Client: The target is serine acetyltransferase from Flavobacteriales, an enzyme of the family that activates serine on the way to cysteine; the chain here may be only one domain of it. The binder is a 90-residue minibinder. These are the two starting sequences.
Target sequence: MLLLHRIAHFLYKKNIPFFPKLMEALIFLIFNSRIPSDVSIGKGSKFAYQGLSTLLVKGTVIGENCIIGMRATTGRKFPYKNVPRIGDKVWIGVNSVIIGPVIIEDNVIIAPNSVVNKSVPEYKIVGGNPAKIIGDVRNLDYDVFSNPKYKEGFSKYLN
Starting binder sequence: SHHAKILAHMAIAEGERQAVKQVFRENPGVAVDRAIDFFKYLLRIFYKQNGGDPKDEQKYIRRLENAQSVLEVVDIFFDGVAFVYEKKLQ

Predicted complex (target, then binder):
Amino acid sequence: MLLLHRIAHFLYKKNIPFFPKLMEALIFLIFNSRIPSDVSIGKGSKFAYQGLSTLLVKGTVIGENCIIGMRATTGRKFPYKNVPRIGDKVWIGVNSVIIGPVIIEDNVIIAPNSVVNKSVPEYKIVGGNPAKIIGDVRNLDYDVFSNPKYKEGFSKYLN
Amino acid sequence: SHHAKILAHMAIAEGERQAVKQVFRENPGVAVDRAIDFFKYLLRIFYKQNGGDPKDEQKYIRRLENAQSVLEVVDIFFDGVAFVYEKKLQ
Repeated sequence: MLLLHRIAHFLYKKNIPFFPKLMEALIFLIFNSRIPSDVSIGKGSKFAYQGLSTLLVKGTVIGENCIIGMRATTGRKFPYKNVPRIGDKVWIGVNSVIIGPVIIEDNVIIAPNSVVNKSVPEYKIVGGNPAKIIGDVRNLDYDVFSNPKYKEGFSKYLN
Repeated sequence: SHHAKILAHMAIAEGERQAVKQVFRENPGVAVDRAIDFFKYLLRIFYKQNGGDPKDEQKYIRRLENAQSVLEVVDIFFDGVAFVYEKKLQ
């Protein structure tokens, strides 16, 4: 999925007609996902479970070295035009929804099945519907994003 | 120039052909008949948007309908795309 999207994004920024939309259509066919070509995804970021059933709203920004769980959703909150901006080293749990003009700062963990409708400060762990702060990643027994096991191990699970 | 733009689009289409084939090799779960229907729809859109000859379009549609694998579907589709550009160079 990510390969097709990076091609789509590159060609979109070059104003090449048809071919970005072809990549979007194929992402839908193969992965049951909608990833608009204007969505920015930083270097080192990966989709869990091939990104199956992932829906990102146009204009979504995802930083570097993120893990995006399958069935993840970013959305617009009417009437606001701004969409989620996600920083670096963010772990988006499976089946989580991030909506509205929110900023997810660096080193955040969004627990599975969360609905995030407010901005999340750096290093926080949030969960629930609506999501609340439930912890701080700096209090974990290990640094998920700095541990060599998880850096490569997440790629192994994400394909 | 007009020729340079066409050549660039041909190169883009060829790069996409290879990327798409690789993704289908890694994800073999799509049924051939579903891929046929999907790529027929996309080819019709491409021909309409790029002024392709309806007779050429129908030829490639018939080839798609007879494809035996998803990779064959992809190759037929991109051959149909390339043919529109090749005609523009003549």
What does the binding site look like?

Consultant: It is a greasy surface, mostly helical. The target offers Leu3, Leu4, Ile7, Leu11, Phe19, Leu22, Met23, Ala25, Leu26, Leu29, Ile30 and Phe31 from helices, plus Ile16 and Phe18 from loops. The binder covers it with helices 1, 2 and 4 and the loop after helix 1. Nothing here is measured: a model generates the interfaces, and the effect of each mutation on binding is predicted by scoring them. "Better" and "worse" below mean predicted rank against the incumbent, the best design so far.

Client: Take the first mutant: isoleucine 12 to lysine with arginine 34 to glutamine. What do the old residues do?

Consultant: Ile12, on binder helix 1, packs against the target's Leu11, Ile16 and Phe19. Arg34, on helix 2, lies against the target's Leu29. The double mutant ranks far worse, so the incumbent stays. Neither new side chain is placed with any confidence. A likely reason is that lysine brings a charge into a greasy patch, though the two mutations are not separated.

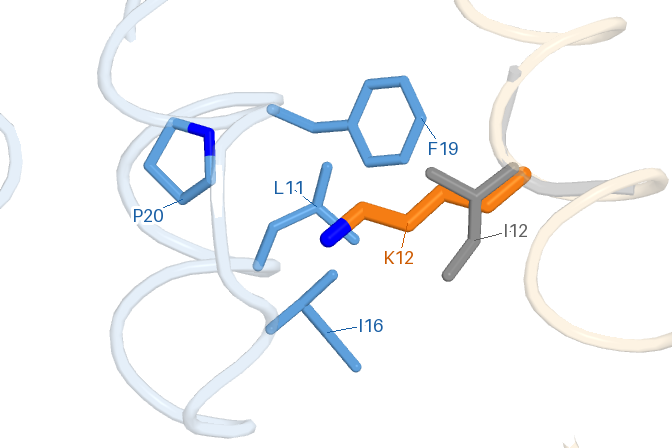
Close-up of isoleucine 12 to lysine, laid onto the earlier design's pose, with the old side chain gray, the new one orange and the target's Leu11, Ile16, Phe19 and Pro20 blue. Here and below, any dashes link polar atoms that lie close in one sampled model; a bond that most other predictions lack is treated as absent in the text.

Client: Next is phenylalanine 83 to arginine, on helix 4. What does Phe83 touch?

Consultant: Nothing on the target with any regularity. Even so, the mutant ranks worse and is not kept. Arg83 makes no lasting target contact either. The changes are elsewhere: the binder's Phe38 loses the target's Leu26 and its Tyr85 loses Phe19, while its Phe24 gains Leu29. Why a residue away from the target should cause this, the contacts do not say.

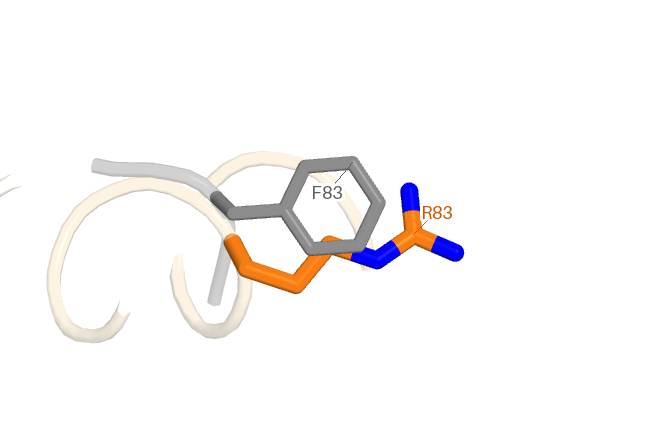
Close-up of phenylalanine 83 to arginine, old side chain gray and new one orange, with no target residue close enough to be drawn.

Client: What about isoleucine 12 to threonine, this time alone?

Consultant: The residue being replaced is the same one that packs on the target's Leu11, Ile16 and Phe19. This mutant ranks far worse, and the incumbent stands. Thr12 still reaches Leu11 and Phe19 but gives up Ile16, while the binder's Glu16 picks up Leu11. Threonine is smaller and more polar than isoleucine, which probably suits this greasy patch less well.

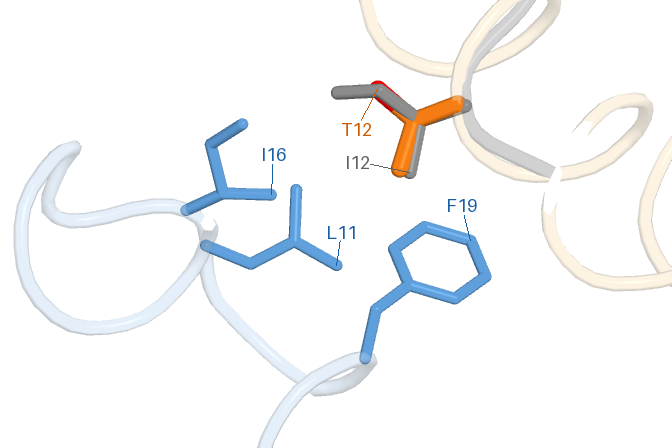
Close-up of isoleucine 12 to threonine, with the target's Leu11, Ile16 and Phe19.

Client: Now two neighbors on helix 2: phenylalanine 38 to tyrosine and phenylalanine 39 to histidine.

Consultant: Phe38 sits over the target's Ala25, Leu26 and Leu29, and Phe39 adds a contact with Leu26. With both replaced, the design ranks far worse and is dropped. The model no longer places either side chain reliably. Both mutations add polarity against leucines and an alanine, a plausible cause, but the pair cannot tell us which one matters more.

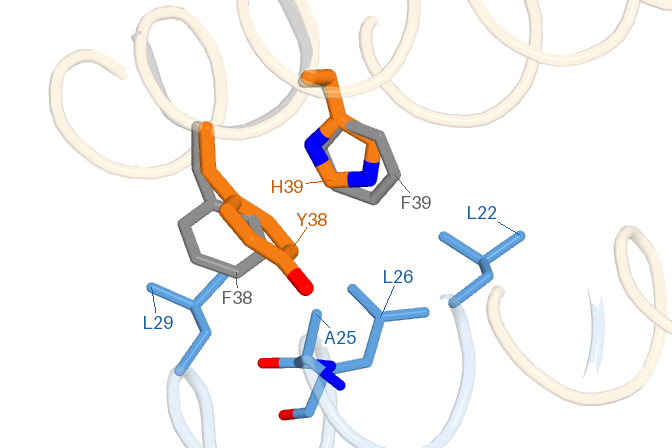
Close-up of phenylalanine 38 to tyrosine and phenylalanine 39 to histidine, laid onto the earlier design's pose, with the target's Leu22, Ala25, Leu26 and Leu29.

Client: Another pair: phenylalanine 24 to histidine on helix 1, and phenylalanine 38 to methionine.

Consultant: Phe24 packs on the target's Ile30; Phe38 is the residue over Ala25, Leu26 and Leu29. This mutant ranks level with the incumbent, which is retained. His24 has no lasting target contact, and Met38 keeps only Leu29. The binder's Leu42 gains Ala25, while its Asn27 loses Ile30. Methionine is still greasy, which may help site 38 tolerate it, but the combined result hides what each mutation does.

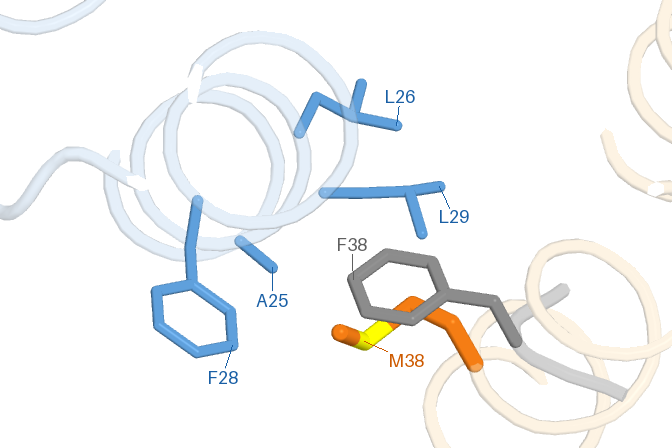
Close-up of phenylalanine 38 to methionine, with the target's Ala25, Leu26, Phe28 and Leu29.

Client: Then histidine 9 to phenylalanine with valine 23 to phenylalanine, both on helix 1?

Consultant: His9 only grazes the target's Ile16, Pro17 and Phe19. Val23 is more engaged, against Leu4, Ile30 and Phe31. Together the mutations rank far worse, and neither is carried forward. Phe9 now packs on Pro17, and Phe23 holds all three of its predecessor's contacts. Elsewhere, the binder's Asn27 loses Phe31, Phe39 loses Leu26 and Tyr85 loses Phe19. Two bulkier side chains may disturb the fit around them, but which one is responsible is unknown.

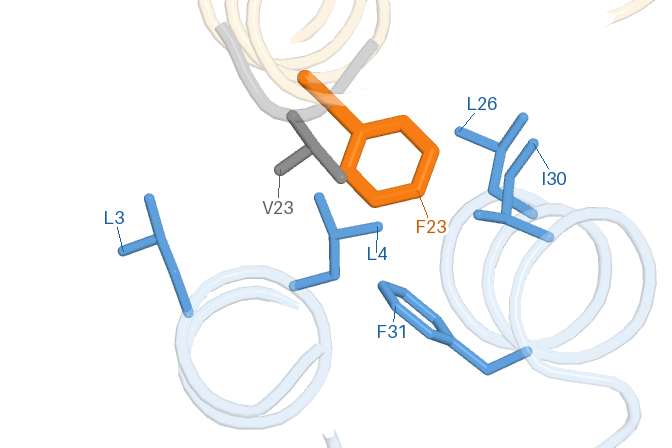
Close-up of valine 23 to phenylalanine, with the target's Leu3, Leu4, Leu26, Ile30 and Phe31.

Client: Valine 30 to leucine, in the loop?

Consultant: Val30 touches the target's Leu29 and Ile30. The leucine mutant ranks worse, leaving the incumbent in place. Leu30 keeps Leu29 but loses Ile30. Both side chains are greasy, so polarity is not the issue; the extra bulk may simply fit less well here.

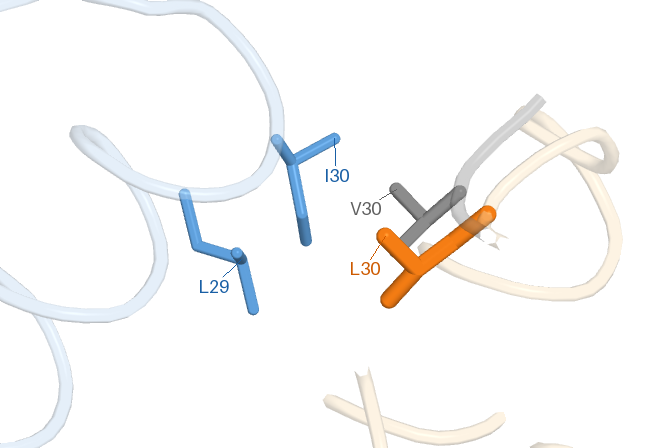
Close-up of valine 30 to leucine, with the target's Leu29 and Ile30.

Client: And phenylalanine 78 to threonine, on helix 4?

Consultant: Phe78 packs on the target's Leu22. Its replacement ranks far worse and is set aside. Thr78 has no dependable contact with the target at all. The likely loss is the aromatic ring, since threonine is much smaller and offers little greasy surface to a leucine.

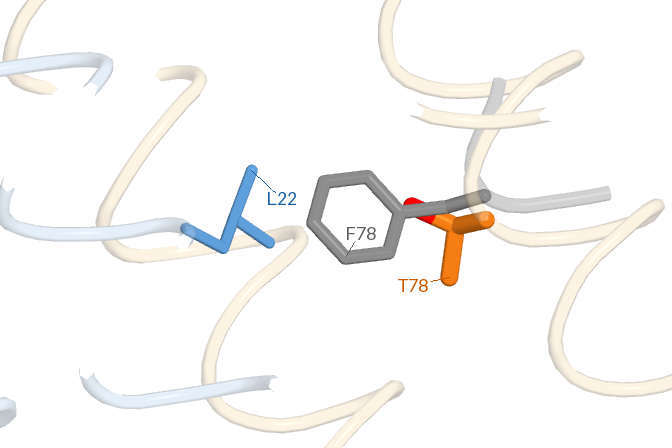
Close-up of phenylalanine 78 to threonine, with the target's Leu22.

Client: Histidine 9 to leucine, as a single mutation?

Consultant: The starting histidine lightly brushes the target's Ile16, Pro17 and Phe19. This mutant ranks better, so it becomes the new incumbent. Leu9 still makes only light contact, now with Ile16 and Phe19. A greasy side chain probably suits these neighbors better than histidine does, although the contacts themselves hardly grow.

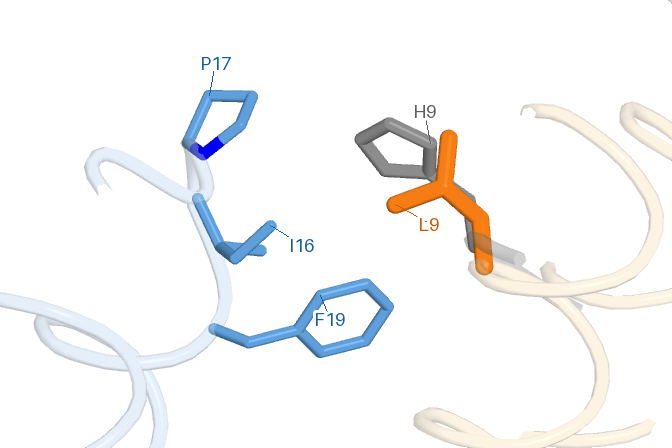
Close-up of histidine 9 to leucine, with the target's Ile16, Pro17 and Phe19.

Client: On the Leu9 background, what of isoleucine 12 to lysine with arginine 34 to tyrosine?

Consultant: Ile12 still packs on the target's Leu11, Ile16 and Phe19, and Arg34 on Leu29. The mutant ranks far worse, so the Leu9 design remains the incumbent. Again neither new side chain has a trustworthy position. Lysine's charge among greasy residues is again a reasonable suspect, but Tyr34 changes at the same time and could contribute.

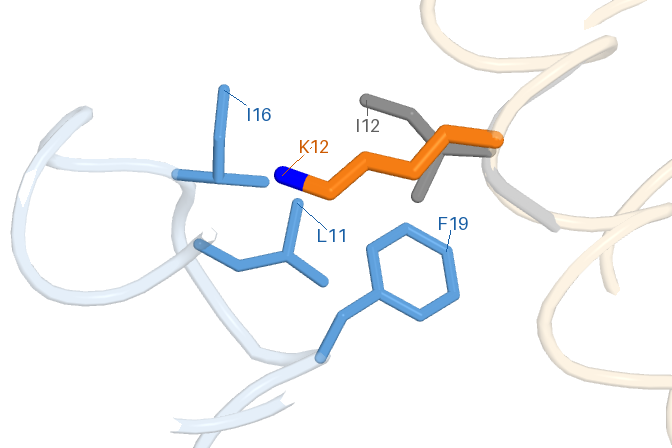
Close-up of isoleucine 12 to lysine, laid onto the earlier design's pose, with the target's Leu11, Ile16 and Phe19.

Client: Glutamate 16 to arginine, further along helix 1?

Consultant: In the incumbent, Glu16 lies against the target's Ile7, Phe19 and Met23. The arginine mutant ranks far worse and goes no further. Arg16 cannot be placed with confidence. The swap reverses the charge and lengthens the side chain, and either change could upset this spot.

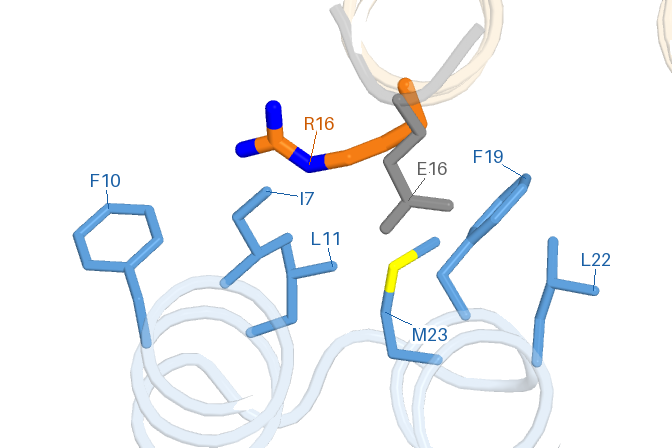
Close-up of glutamate 16 to arginine, with the target's Ile7, Phe10, Leu11, Phe19, Leu22 and Met23.

Client: Now leucine 42 to glutamine on helix 2, together with phenylalanine 83 to arginine.

Consultant: Leu42 packs on the target's Leu22, while Phe83 has no regular target contact. The pair ranks better and is the new incumbent, carrying Leu9, Gln42 and Arg83. Gln42 keeps Leu22, and Arg83 still stays off the target. The binder's Leu9 now packs on Ile16 and its Phe38 gains Leu22; against that, Ile12 loses Phe19, Glu16 loses Met23 and Val23 loses Ile30. Glutamine is close to leucine in size, which may be why it holds its contact. The gain belongs to the pair, since Arg83 alone ranks worse on the starting design.

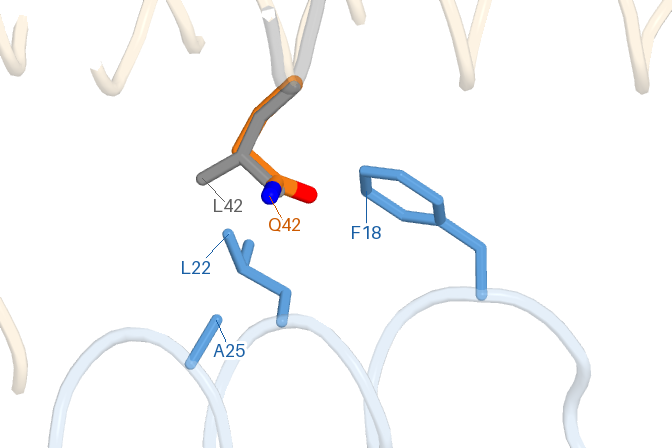
Close-up of leucine 42 to glutamine, with the target's Phe18, Leu22 and Ala25.

Client: Isoleucine 45 to leucine, also on helix 2?

Consultant: Ile45 packs on the target's Phe18. The mutant ranks about equal, so the incumbent is unchanged. Leu45 makes the same contact. That fits the chemistry: the two side chains are equally greasy and nearly the same size.

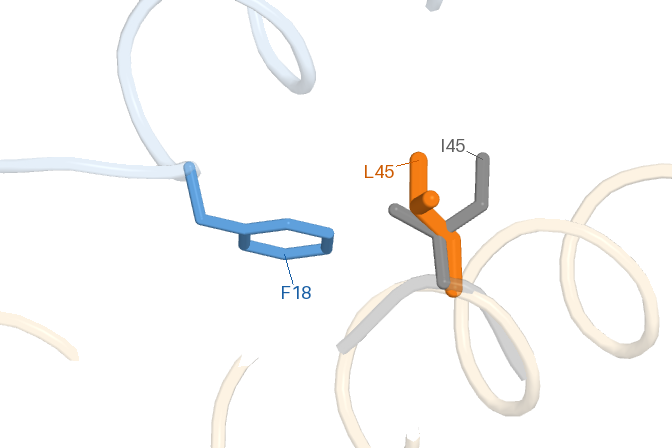
Close-up of isoleucine 45 to leucine, with the target's Phe18.

Client: What happens with valine 30 to threonine plus phenylalanine 78 to tyrosine?

Consultant: Val30 touches the target's Leu29 and Ile30, and Phe78 now has only a light touch on Phe19 and Leu22. This mutant ranks on a par with the incumbent and does not replace it. Thr30 keeps Leu29 alone; Tyr78 skims Leu22 and Met23, and the binder's Glu16 regains Met23. Threonine is close to valine in size and tyrosine keeps an aromatic ring, which may explain the tolerance, though one mutation could mask the other.

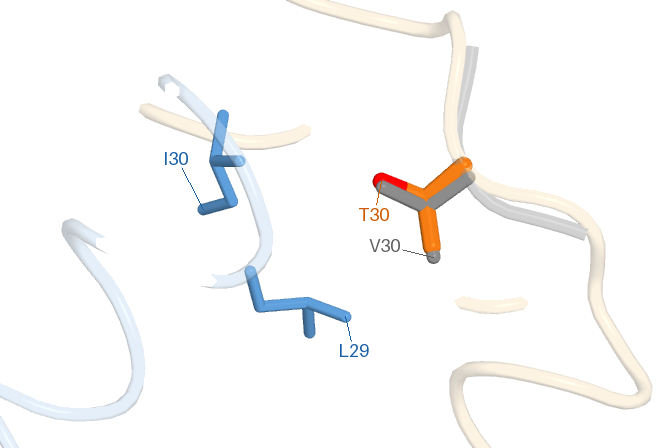
Close-up of valine 30 to threonine, with the target's Leu29 and Ile30.

Client: Phenylalanine 46 to threonine, near the end of helix 2?

Consultant: Phe46 packs on the target's Phe18. Its threonine mutant ranks worse, and the incumbent holds. Thr46 still reaches Phe18, but with a small, partly polar side chain in place of a ring, probably a poorer partner. Around it, the binder's Ile12 gains Phe19 and Glu16 gains Met23, while Leu9 loses Ile16 and Phe38 loses Leu22.

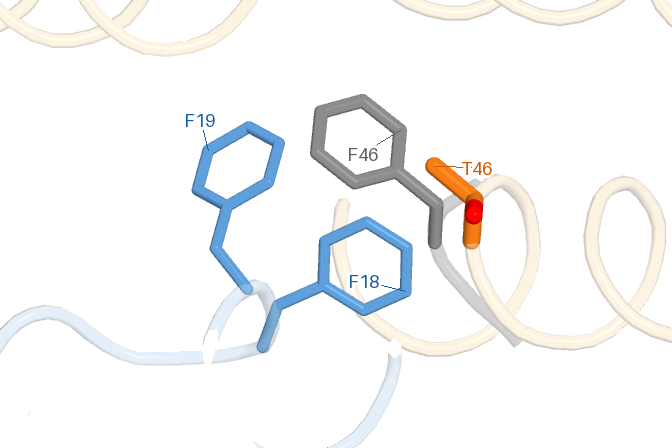
Close-up of phenylalanine 46 to threonine, with the target's Phe18 and Phe19.

Client: Valine 20 to leucine on helix 1, with phenylalanine 77 to tyrosine on helix 4?

Consultant: Val20 packs on the target's Leu26; Phe77 spans Phe18 and Leu22. The double mutant ranks worse and is discarded. Leu20 keeps Leu26, but Tyr77 keeps only Leu22. The binder's Leu9 also loses Ile16 and its Tyr85 loses Phe19, though Ile12 gains Phe19 and Glu16 gains Met23. Tyrosine's added polarity beside Phe18 may hurt, but Leu20 is not cleared of blame.

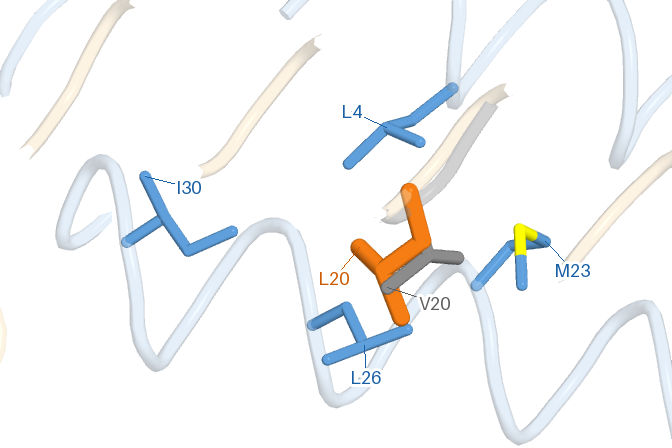
Close-up of valine 20 to leucine, with the target's Leu4, Met23, Leu26 and Ile30.

Client: And isoleucine 12 to threonine with valine 81 to leucine?

Consultant: In this incumbent Ile12 packs on the target's Leu11 and Ile16, and Val81, on helix 4, just grazes Phe19. The mutant ranks much the same, so the incumbent is kept. Thr12 retains only Leu11, Leu81 packs properly on Phe19, and the binder's Tyr85 lets go of Phe19. The larger Leu81 may offset a weaker Thr12, but the background also differs from the one where threonine 12 ranks far worse alone.

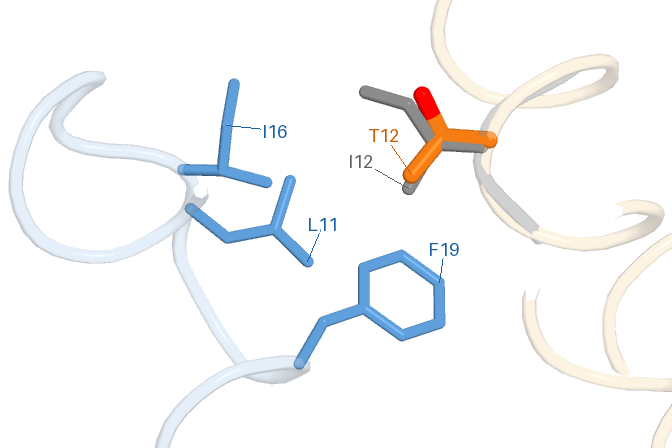
Close-up of isoleucine 12 to threonine, with the target's Leu11, Ile16 and Phe19.

Client: Which design comes out on top, then?

Consultant: The one with leucine 9, glutamine 42 and arginine 83. It ranks far better than the starting design, and its interface is predicted with confidence.
Final binder sequence: SHHAKILALMAIAEGERQAVKQVFRENPGVAVDRAIDFFKYQLRIFYKQNGGDPKDEQKYIRRLENAQSVLEVVDIFFDGVARVYEKKLQ

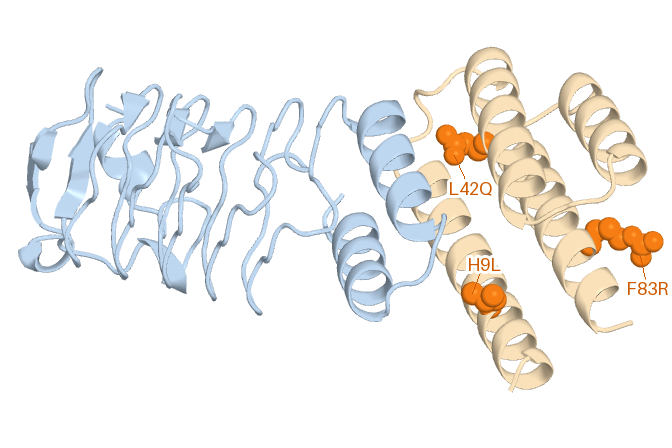
The whole final complex, target pale blue and binder pale orange, with the side chains that differ from the start, at positions 9, 42 and 83, as orange spheres.

Client: So what does this target want from a binder?

Consultant: The predictions favor a broad greasy face. On helix 1, position 9 does well with leucine near the target's Ile16, and position 12 favors isoleucine against Leu11 and Ile16. Lysine at 12 appears only in pairs that rank far worse; threonine ranks far worse alone, yet level beside Leu81 in the later design. Glutamate 16 is best left alone, at least not turned into arginine.

On helix 2, Phe38 covers Leu22, Ala25, Leu26 and Leu29. Methionine there is tolerated in one pair, while tyrosine belongs to a pair that ranks far worse. Near Phe18, position 45 accepts isoleucine or leucine, and position 46 favors phenylalanine over threonine. Position 42 can be polar, as glutamine beside Leu22, at least alongside Arg83.

On helix 4, position 78 wants an aromatic ring rather than threonine, and Phe77 is a sensible one to keep against Phe18 and Leu22. In the loop, position 30 favors valine over leucine and may accept threonine. The main things to avoid are charge or lost greasy surface at the center of the contact, and added bulk where the fit is already close. Position 83 is a reminder that a residue off the target can still shift the prediction, in a direction that may depend on the rest of the design.